Side-chain choices in a minibinder against a Bacteroidota carbohydrate-binding protein

Target, a carbohydrate-binding protein from Bacteroidota (possibly a single domain of it): MTSGIQKALQNLNPYQKVEAETIAWSENIKAGQNKEVGSFITAKRNLAFTQIKSVEFGVEGAKKLTVRAGTTHNSKVEIEVRVDSQKGPLIATLKVPLTGGDNRWAMVSSEVLKTTGIHDVFFIFKGQAETDIAFLDYWMLTK

Starting binder, 74 residues: MRKLKILSPNEAEVELTEKEAEELTKLLRENGLEFNSSNVFLLDEDGNPITRATFFYSKDPQKLVDLIKEFLKQ

Modelled complex:
Amino acid sequence: MTSGIQKALQNLNPYQKVEAETIAWSENIKAGQNKEVGSFITAKRNLAFTQIKSVEFGVEGAKKLTVRAGTTHNSKVEIEVRVDSQKGPLIATLKVPLTGGDNRWAMVSSEVLKTTGIHDVFFIFKGQAETDIAFLDYWMLTK
Amino acid sequence: MRKLKILSPNEAEVELTEKEAEELTKLLRENGLEFNSSNVFLLDEDGNPITRATFFYSKDPQKLVDLIKEFLKQ
């Protein structure tokens, strides 16, 4: 099982699937597991976030961010992706579709605004529901 | 039918092929528009792949919407 502990001595390579629980810090996030996907996270309320440290975008950066995610809510649910701080530059926005449960997923992508080098990355979950805003299984960048 | 849905003053959505969504995004960027986009990968009623592209914008909303409408006429 992949732990939620990120290695402190190496930059994270985002050009592969990164499990959602690979986190340096988080607030209002809970872990879950199911047989189909293994580990995933749930954002418990509006403005829940994860922080991933030292993500290596490289000299050319990424063109696209892809997530496997879902929600049980019919209201608008989004993931804002920012670098360097919770209020840092916005680099991607994902609209999370109604999928109906933590065992039901969709693939969602967003273009990534030009970002190069090493950055902390923040996934910030937004929604009107009181709890369990969204589920996230993994994310990845592609060039 | 590719119909542009205006979800709010700052948000519009259309179902397209993945290639069309990429081309539309490029067109909007080439016209200097500021926006974010999100693409959900779905299947239509017949099982064919489609992309639901959502555009989030605050500046020049009429120009952005008009360009999308022009793109969809093709």
């Amino acid at each position: 099982m992949t732990s939620g502990i990120q290695k402190a001595l190496q930059n994270l390579n985002p050009y592969q699937k990164v499990e959602a629980e690979t986190i340096a810090w988080s607030e209002n996030i809970k872990a879950g597991q199911n047989k189909e996907v293994g580990s995933f996270i749930t954002a418990k309320r509006n403005l829940a976030f994860t922080q991933i440290k030292s993500v290596e975008f490289g000299v050319e950066g990424a063109k696209k961010l892809t997530v496997r995610a879902g929600t049980t809510h019919n209201s608008k649910v989004e993931i804002e992706v920012r670098v360097d701080s919770q209020k840092g530059p916005l680099i991607a926005t994902l609209k999370v579709p109604l999928t109906g449960g933590d065992n039901r997923w969709a693939m969602v992508s967003s273009e990534v605004l030009k970002t190069t080098g090493i950055h902390d990355v923040f996934f910030i979950f937004k929604g009107q529901a009181e709890t369990d805003i969204a589920f996230l299984d993994y994310w990845m960048l592609t060039k | 039918m590719r119909k542009l849905k205006i979800l709010s003053p700052n948000e519009a959505e259309v179902e397209l092929t993945e290639k069309e969504a990429e081309e539309l995004t490029k067109l909007l960027r080439e016209n200097g528009l500021e926006f974010n986009s999100s693409n959900v990968f779905l299947l239509d009623e017949d099982g064919n792949p489609i992309t639901r592209a959502t555009f989030f914008y605050s500046k020049d909303p009429q120009k952005l919407v008009d360009l999308i409408k022009e793109f969809l006429k093709q």

The site lay mostly on target strands, which supplied Lys64, Glu78, Ile91 through Lys95, and Met107 through Glu111, while loops added Lys76, Leu90, Pro97 and Leu113. The binder's third strand ran alongside the target, with Ser37, Asn39 and Phe41 hydrogen bonding through their backbones to target Ser110, Ser109 and Met107. Binder Glu11, Glu13, Ser38, Thr54 and Phe56 gathered around target Lys95. All structures and binding effects described here were computed, and none was measured. Each round was compared with the reference, meaning the best design up to that point.

Round 1 changed binder Leu7 to Trp and Asn36 to Leu, and the pair came out behind in the prediction. Position 7, on the first strand, only grazed target Lys95 with either side chain. On the third strand, Asn36 had brushed target Leu90, Thr93 and Leu113, whereas leucine settled against Leu90, Ala92 and Leu113. That looked like a reasonable hydrophobic match, so the contacts did not explain the setback.

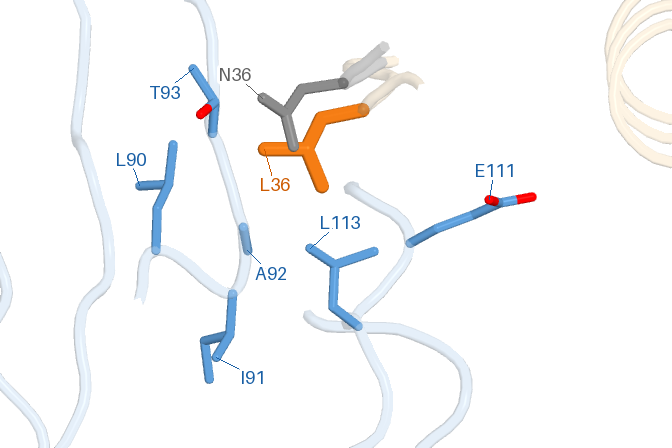
Binder Asn36 to Leu beside target Leu90, Ala92, Thr93 and Leu113, with the old side chain gray, the new one orange and target residues blue. Throughout, dashed lines are the polar contacts of just the one model drawn; the text counts only contacts that most of the models share.

In round 2, Glu13 to Tyr and Phe56 to His were predicted to be strongly deleterious. Glu13, on the second strand, had formed a salt bridge with target Lys95, and Phe56, on the fourth, had rested against Thr93 and Lys95. The variant could not be placed reliably on the target. Removing a charge and making a packing ring more polar could each have contributed.

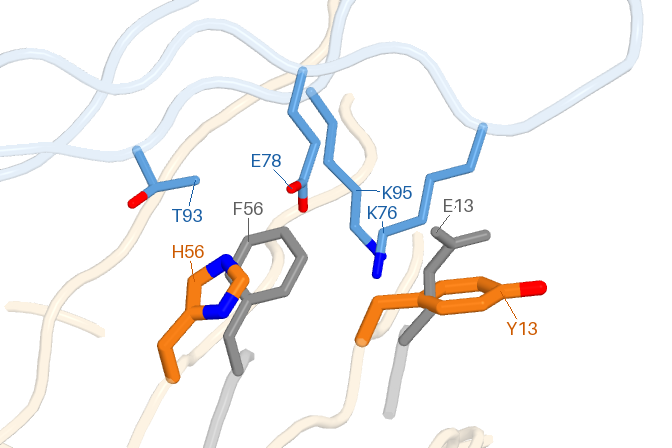
Binder Glu13 to Tyr and Phe56 to His near target Lys76, Glu78, Thr93 and Lys95.

Round 3 combined Ser37 to Ile with Asn39 to Met and fell far behind in the prediction. The original residues had bonded to target Ser110 and Ser109 through main-chain atoms, which isoleucine and methionine also possess. No dependable binding geometry emerged, however, and the old contacts offered no clear reason.

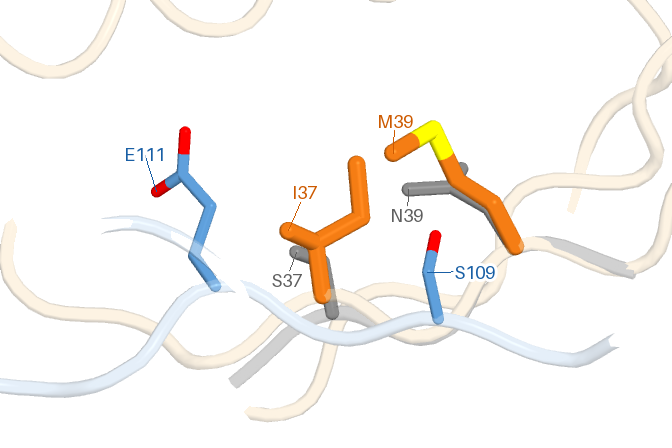
Binder Ser37 to Ile and Asn39 to Met with target Ser109 and Glu111.

Round 4 paired Asn36 to Phe with Asn39 to Met, which together were predicted to stabilize the complex. Where asparagine had made only glancing contact, Phe36 spread across target Leu90, Ile91, Ala92, Thr93 and Leu113. Met39 preserved the backbone bond to Ser109. Covering a largely hydrophobic patch with a broad ring was a plausible source of the gain, although neither substitution was tested alone. Both entered the reference.

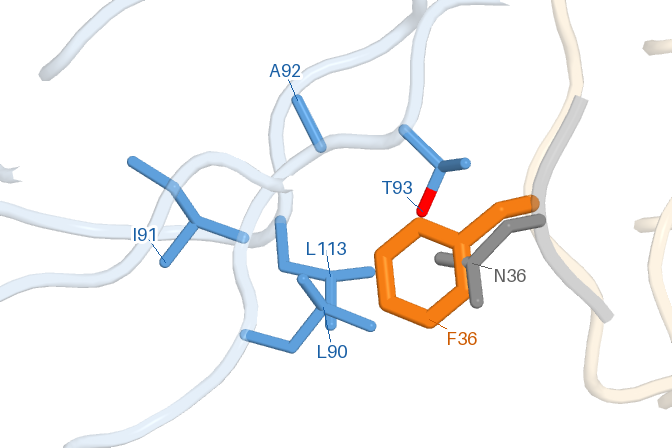
Binder Asn36 to Phe among target Leu90, Ile91, Ala92, Thr93 and Leu113.

Phe41 to Asp, in round 5, was predicted to be neutral. On the third strand, phenylalanine had shared a backbone hydrogen bond with target Met107 and lain against Met107 and Ser109. Aspartate retained only a faint touch on Met107. This reference apparently depended little on those contacts, and it stayed unchanged.

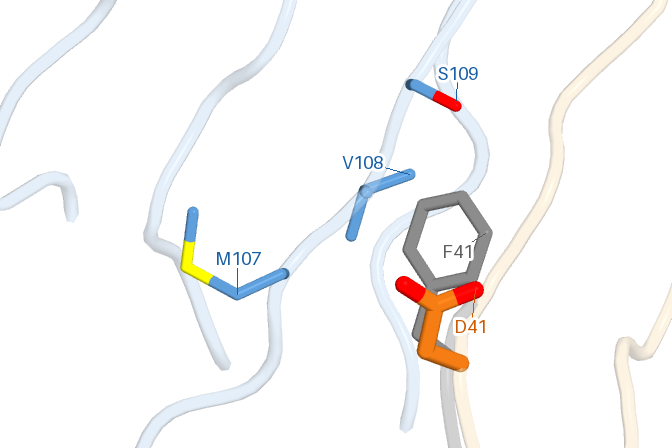
Binder Phe41 to Asp next to target Met107, Val108 and Ser109.

Round 6 made the single substitution Glu13 to Leu, with a large predicted destabilization of the complex. Leucine could not replace the salt bridge to target Lys95, and the binder's placement became uncertain. Since nothing else changed, position 13 itself was implicated, perhaps because a carboxylate suited the neighborhood of the lysine much better than a hydrocarbon did.

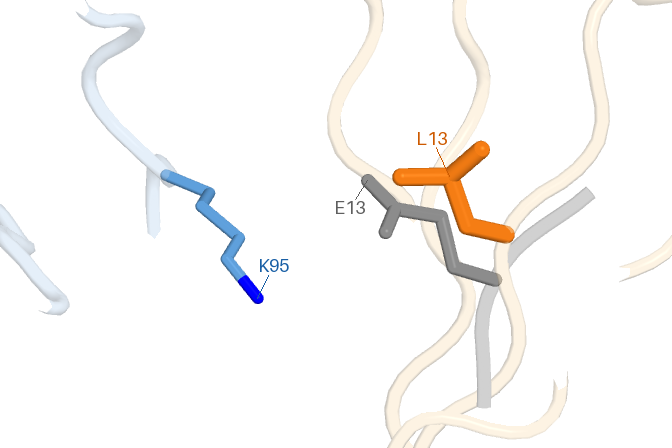
Binder Glu13 to Leu and target Lys95.

In round 7, Phe41 to Leu and Phe56 to Met came out about level in the prediction, and neither was kept. Leu41 held the backbone bond to target Met107 but gave up the ring's packing. Met56 lay against Thr93 and Lys95 as phenylalanine had. The salt bridge from binder Glu13 to Lys95 also disappeared, suggesting that the value of that glutamate went beyond one particular ion pair.

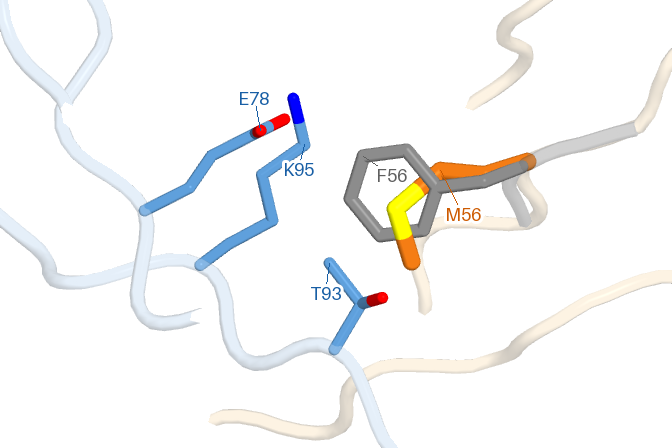
Binder Phe56 to Met near target Glu78, Thr93 and Lys95.

The prediction put round 8, Ser37 to Leu with Phe56 to Trp, far behind. Ser37 had provided a backbone bond to target Ser110, and Phe56 had covered Thr93 and Lys95, but the variant had no trustworthy arrangement to compare. Both side chains grew, so crowding was possible at either position.

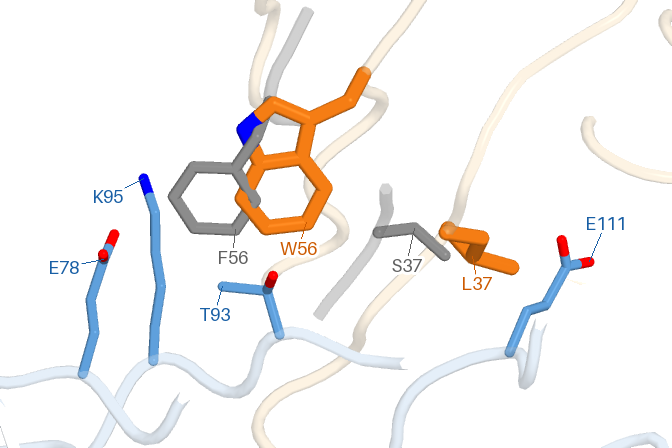
Binder Ser37 to Leu and Phe56 to Trp with target Glu78, Thr93, Lys95 and Glu111.

Round 9 changed Phe36 to Tyr and Phe41 to Tyr, and the predicted effect was severely deleterious. The rings had occupied the target's Leu90 and Leu113 patch and the surface of Met107 and Ser109, respectively. With the added hydroxyls, the binding mode was unresolved. Burying a hydroxyl without a partner is costly, though whether that happened at either site remained unknown.

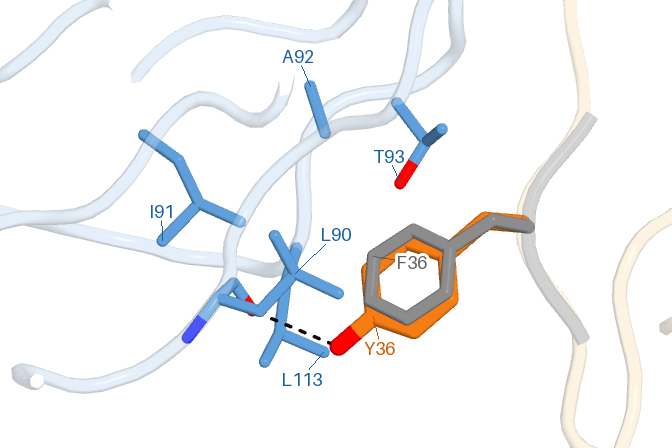
Binder Phe36 to Tyr beside target Leu90, Ile91, Ala92, Thr93 and Leu113.

Leu7 to Ile and Glu13 to Val, in round 10, were predicted to destabilize the complex greatly. Leu7 had scarcely reached target Lys95, while valine removed the charge that Glu13 could offer it. The model found no convincing fit. This agreed with round 6, although a contribution from Ile7 could not be excluded.

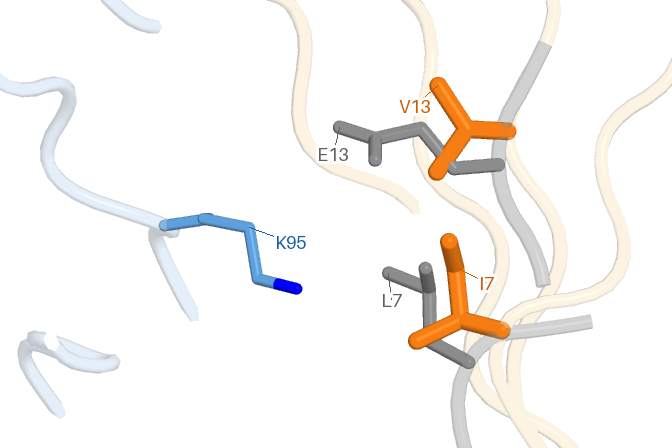
Binder Glu13 to Val and Leu7 to Ile near target Lys95.

Round 11 introduced Glu13 to Arg and Phe41 to Tyr, and came out far behind in the prediction. Arginine put a positive charge where glutamate had paired with target Lys95, making repulsion a reasonable suspicion. Tyrosine altered the ring that had met Met107 and Ser109. With no reliable complex to inspect, their effects could not be separated.

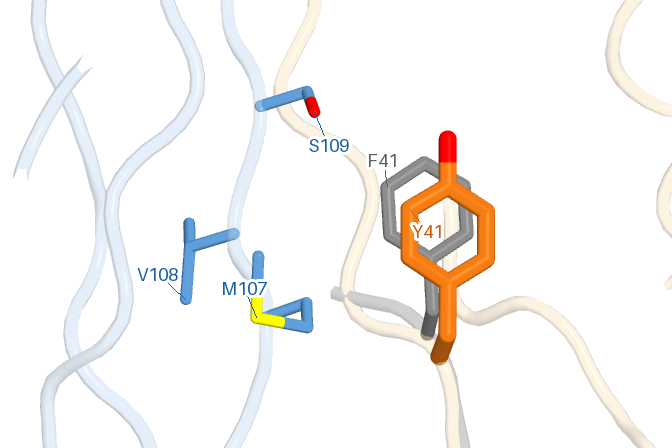
Binder Phe41 to Tyr with target Met107, Val108 and Ser109.

In round 12, Thr25 to Ser and Phe56 to Met were predicted to be beneficial. On the first helix, Thr25 had leaned against target Glu111, and the smaller serine formed a hydrogen bond with it. Met56 maintained the packing on Thr93 and Lys95. Meanwhile, binder Glu13 lost its bridge to Lys95 and Phe36 eased away from Thr93. The new hydrogen bond may have helped, given that Met56 had been part of a neutral pair earlier, but it was not isolated. Both substitutions were carried forward.

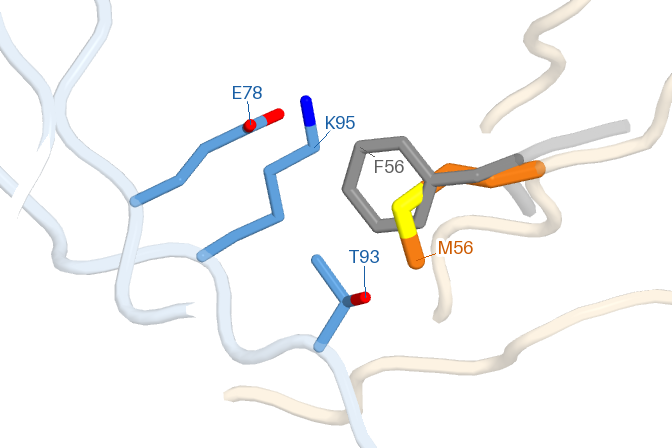
Binder Phe56 to Met alongside target Glu78, Thr93 and Lys95.

Round 13 applied Phe41 to Asp to this new reference, and it came out behind in the prediction. Aspartate kept both the backbone bond and the packing with target Met107, losing the contact with Ser109. It had shed more in round 5 without a penalty, so the contacts did not account for the difference. Tolerance at this position seemed to depend on the rest of the binder.

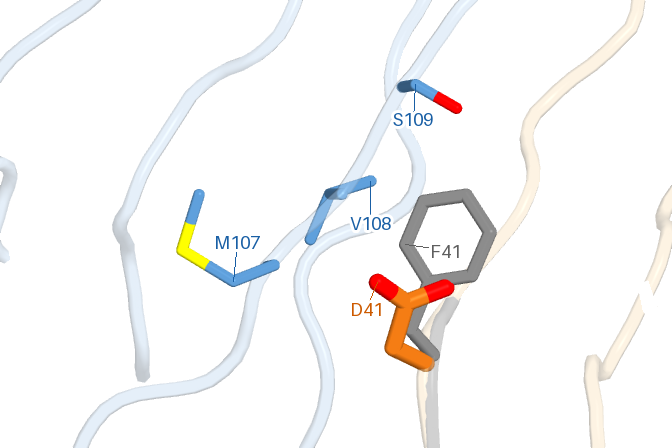
Binder Phe41 to Asp facing target Met107, Val108 and Ser109.

Ser37 to Ile, alone in round 14, was predicted to stabilize the complex and joined the reference. Isoleucine kept the backbone bond to target Ser110 and added packing against Glu111, whose side chain has a nonpolar stem. Binder Glu18 and Glu22, on the first helix, gained salt bridges to target Lys64, while Phe41 stopped packing on Met107, hinting at a small shift of the binder. The same isoleucine had been in the pair that fell far behind in round 3, so its benefit probably required the surroundings acquired since, which included Phe36, Ser25 and Met56.

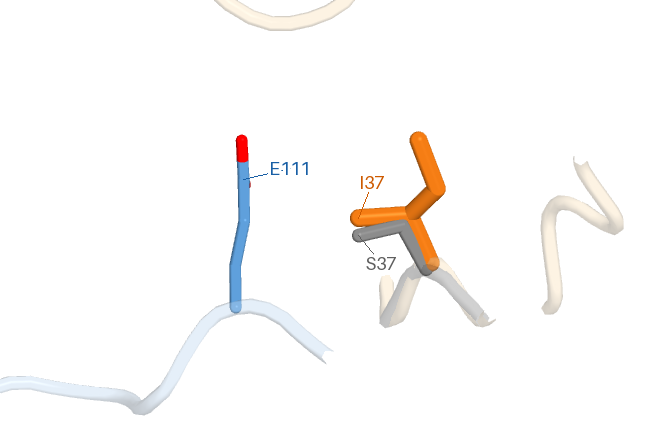
Binder Ser37 to Ile and target Glu111.

For round 15, Glu22 to Arg and Phe36 to Leu, the prediction was strongly deleterious. Arginine reversed a charge that had paired with target Lys64, and leucine offered less surface to the Leu90 and Leu113 patch. The variant's position on the target was too uncertain to give new contacts. Either change could have been responsible.

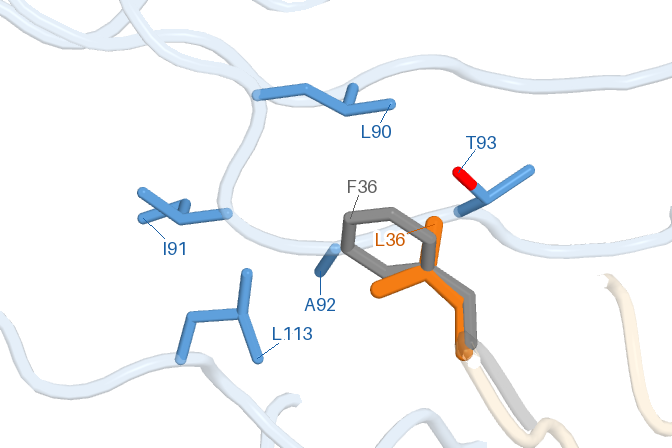
Binder Phe36 to Leu, with the variant laid onto the earlier design's pose, near target Leu90, Ile91, Ala92, Thr93 and Leu113.

Round 16 made Phe36 to Asn and Ile37 to Gln, which were predicted to destabilize the complex substantially. Asn36 touched target Thr93 but left Leu90, Ile91, Ala92 and Leu113 behind. Gln37 retained the Ser110 bond and Glu111 packing and added a backbone bond to Glu111. Binder Ser38 also gained a bond to the backbone of Ser109, and Phe41 again packed on Met107. The extra contacts did not compensate, which suggested that covering the hydrophobic patch mattered more, though Gln37 may have carried its own cost.

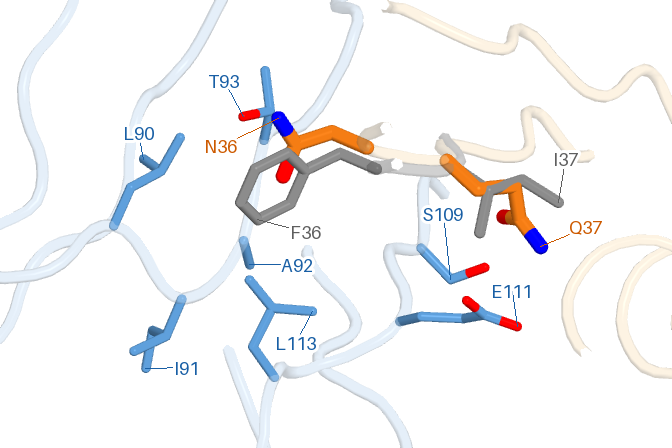
Binder Phe36 to Asn and Ile37 to Gln among target Leu90, Ala92, Thr93, Ser109, Glu111 and Leu113.

In round 17, Ser38 to Ala with Phe41 to Tyr trailed by a wide margin in the prediction. Ser38 had nestled against target Leu94 and Lys95 and hydrogen bonded to the Lys95 backbone, a bond that alanine's methyl group cannot make. Phe41 had contributed its backbone bond to Met107. No well-defined complex resulted. Tyr41 had also appeared in two earlier pairs that fell far behind, so the lost serine hydroxyl could not be singled out.

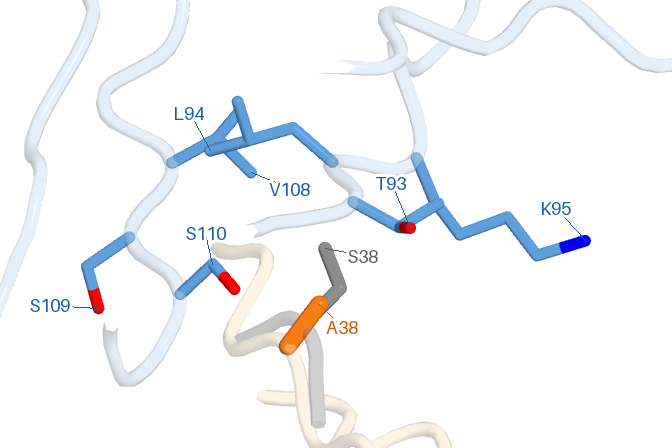
Binder Ser38 to Ala, with the variant laid onto the earlier design's pose, near target Leu94, Lys95, Val108, Ser109 and Ser110.

Round 18 changed Arg52 to His, which was predicted to be deleterious. On the fourth strand, arginine had just reached target Pro97, and histidine made no lasting target contact. Binder Phe41 regained packing on Met107, but Glu22 lost its bridge to Lys64. Since the original contact was so light, the penalty may have arisen indirectly through the binder's positioning.

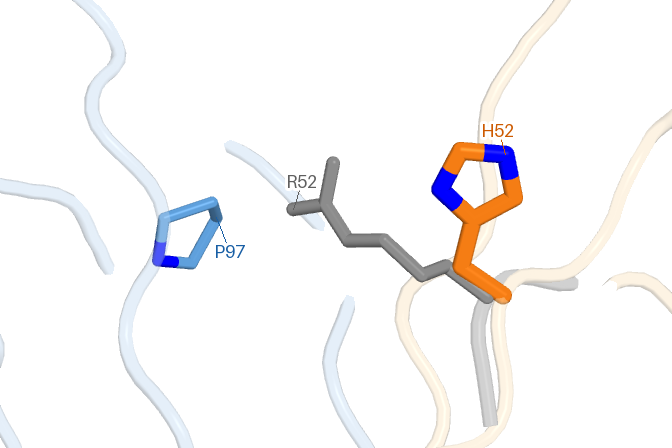
Binder Arg52 to His and target Pro97.

The best design overall was the reference from round 14, carrying Thr25 to Ser, Asn36 to Phe, Ser37 to Ile, Asn39 to Met and Phe56 to Met. It came out far ahead of the starting binder in the prediction, with a confidently modelled interface.

Its sequence was: MRKLKILSPNEAEVELTEKEAEELSKLLRENGLEFFISMVFLLDEDGNPITRATFMYSKDPQKLVDLIKEFLKQ

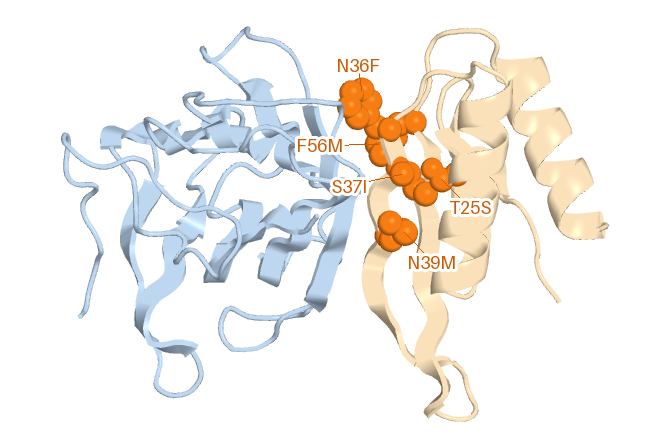
The whole final complex, with the target pale blue, the binder pale orange and side chains that differ from the start shown as orange spheres.

For this target, the predictions favored a binder strand with backbone bonds from positions 37, 39 and 41 to target Ser110, Ser109 and Met107. Along it, they favored phenylalanine at 36 over the Leu90 and Leu113 patch and, in that setting, isoleucine at 37 against Glu111. Ser38 supplied a small hydroxyl for the Lys95 backbone, and Val40 a nonpolar surface for Pro97 and Val108. Phenylalanine remained the preferred choice at 41, while methionine served at 39 and at 56, where it joined Thr54 against Lys95.

Around this strand, the favored design had complementary polar groups: Glu11 for target Lys76 and Lys95, despite the nearby like charge of Glu78, Glu18 and Glu22 for Lys64, and Ser25 and Arg29 for Glu111. The predictions also favored retaining Glu13, even without a persistent salt bridge, and Arg52. The clearest thing to avoid was replacing Glu13, since every variant that did so fell far behind. Tyrosine at 41, anything other than phenylalanine at 36, histidine or tryptophan at 56, alanine at 38 and arginine at 22 also warranted caution, although the evidence against them came only from paired substitutions.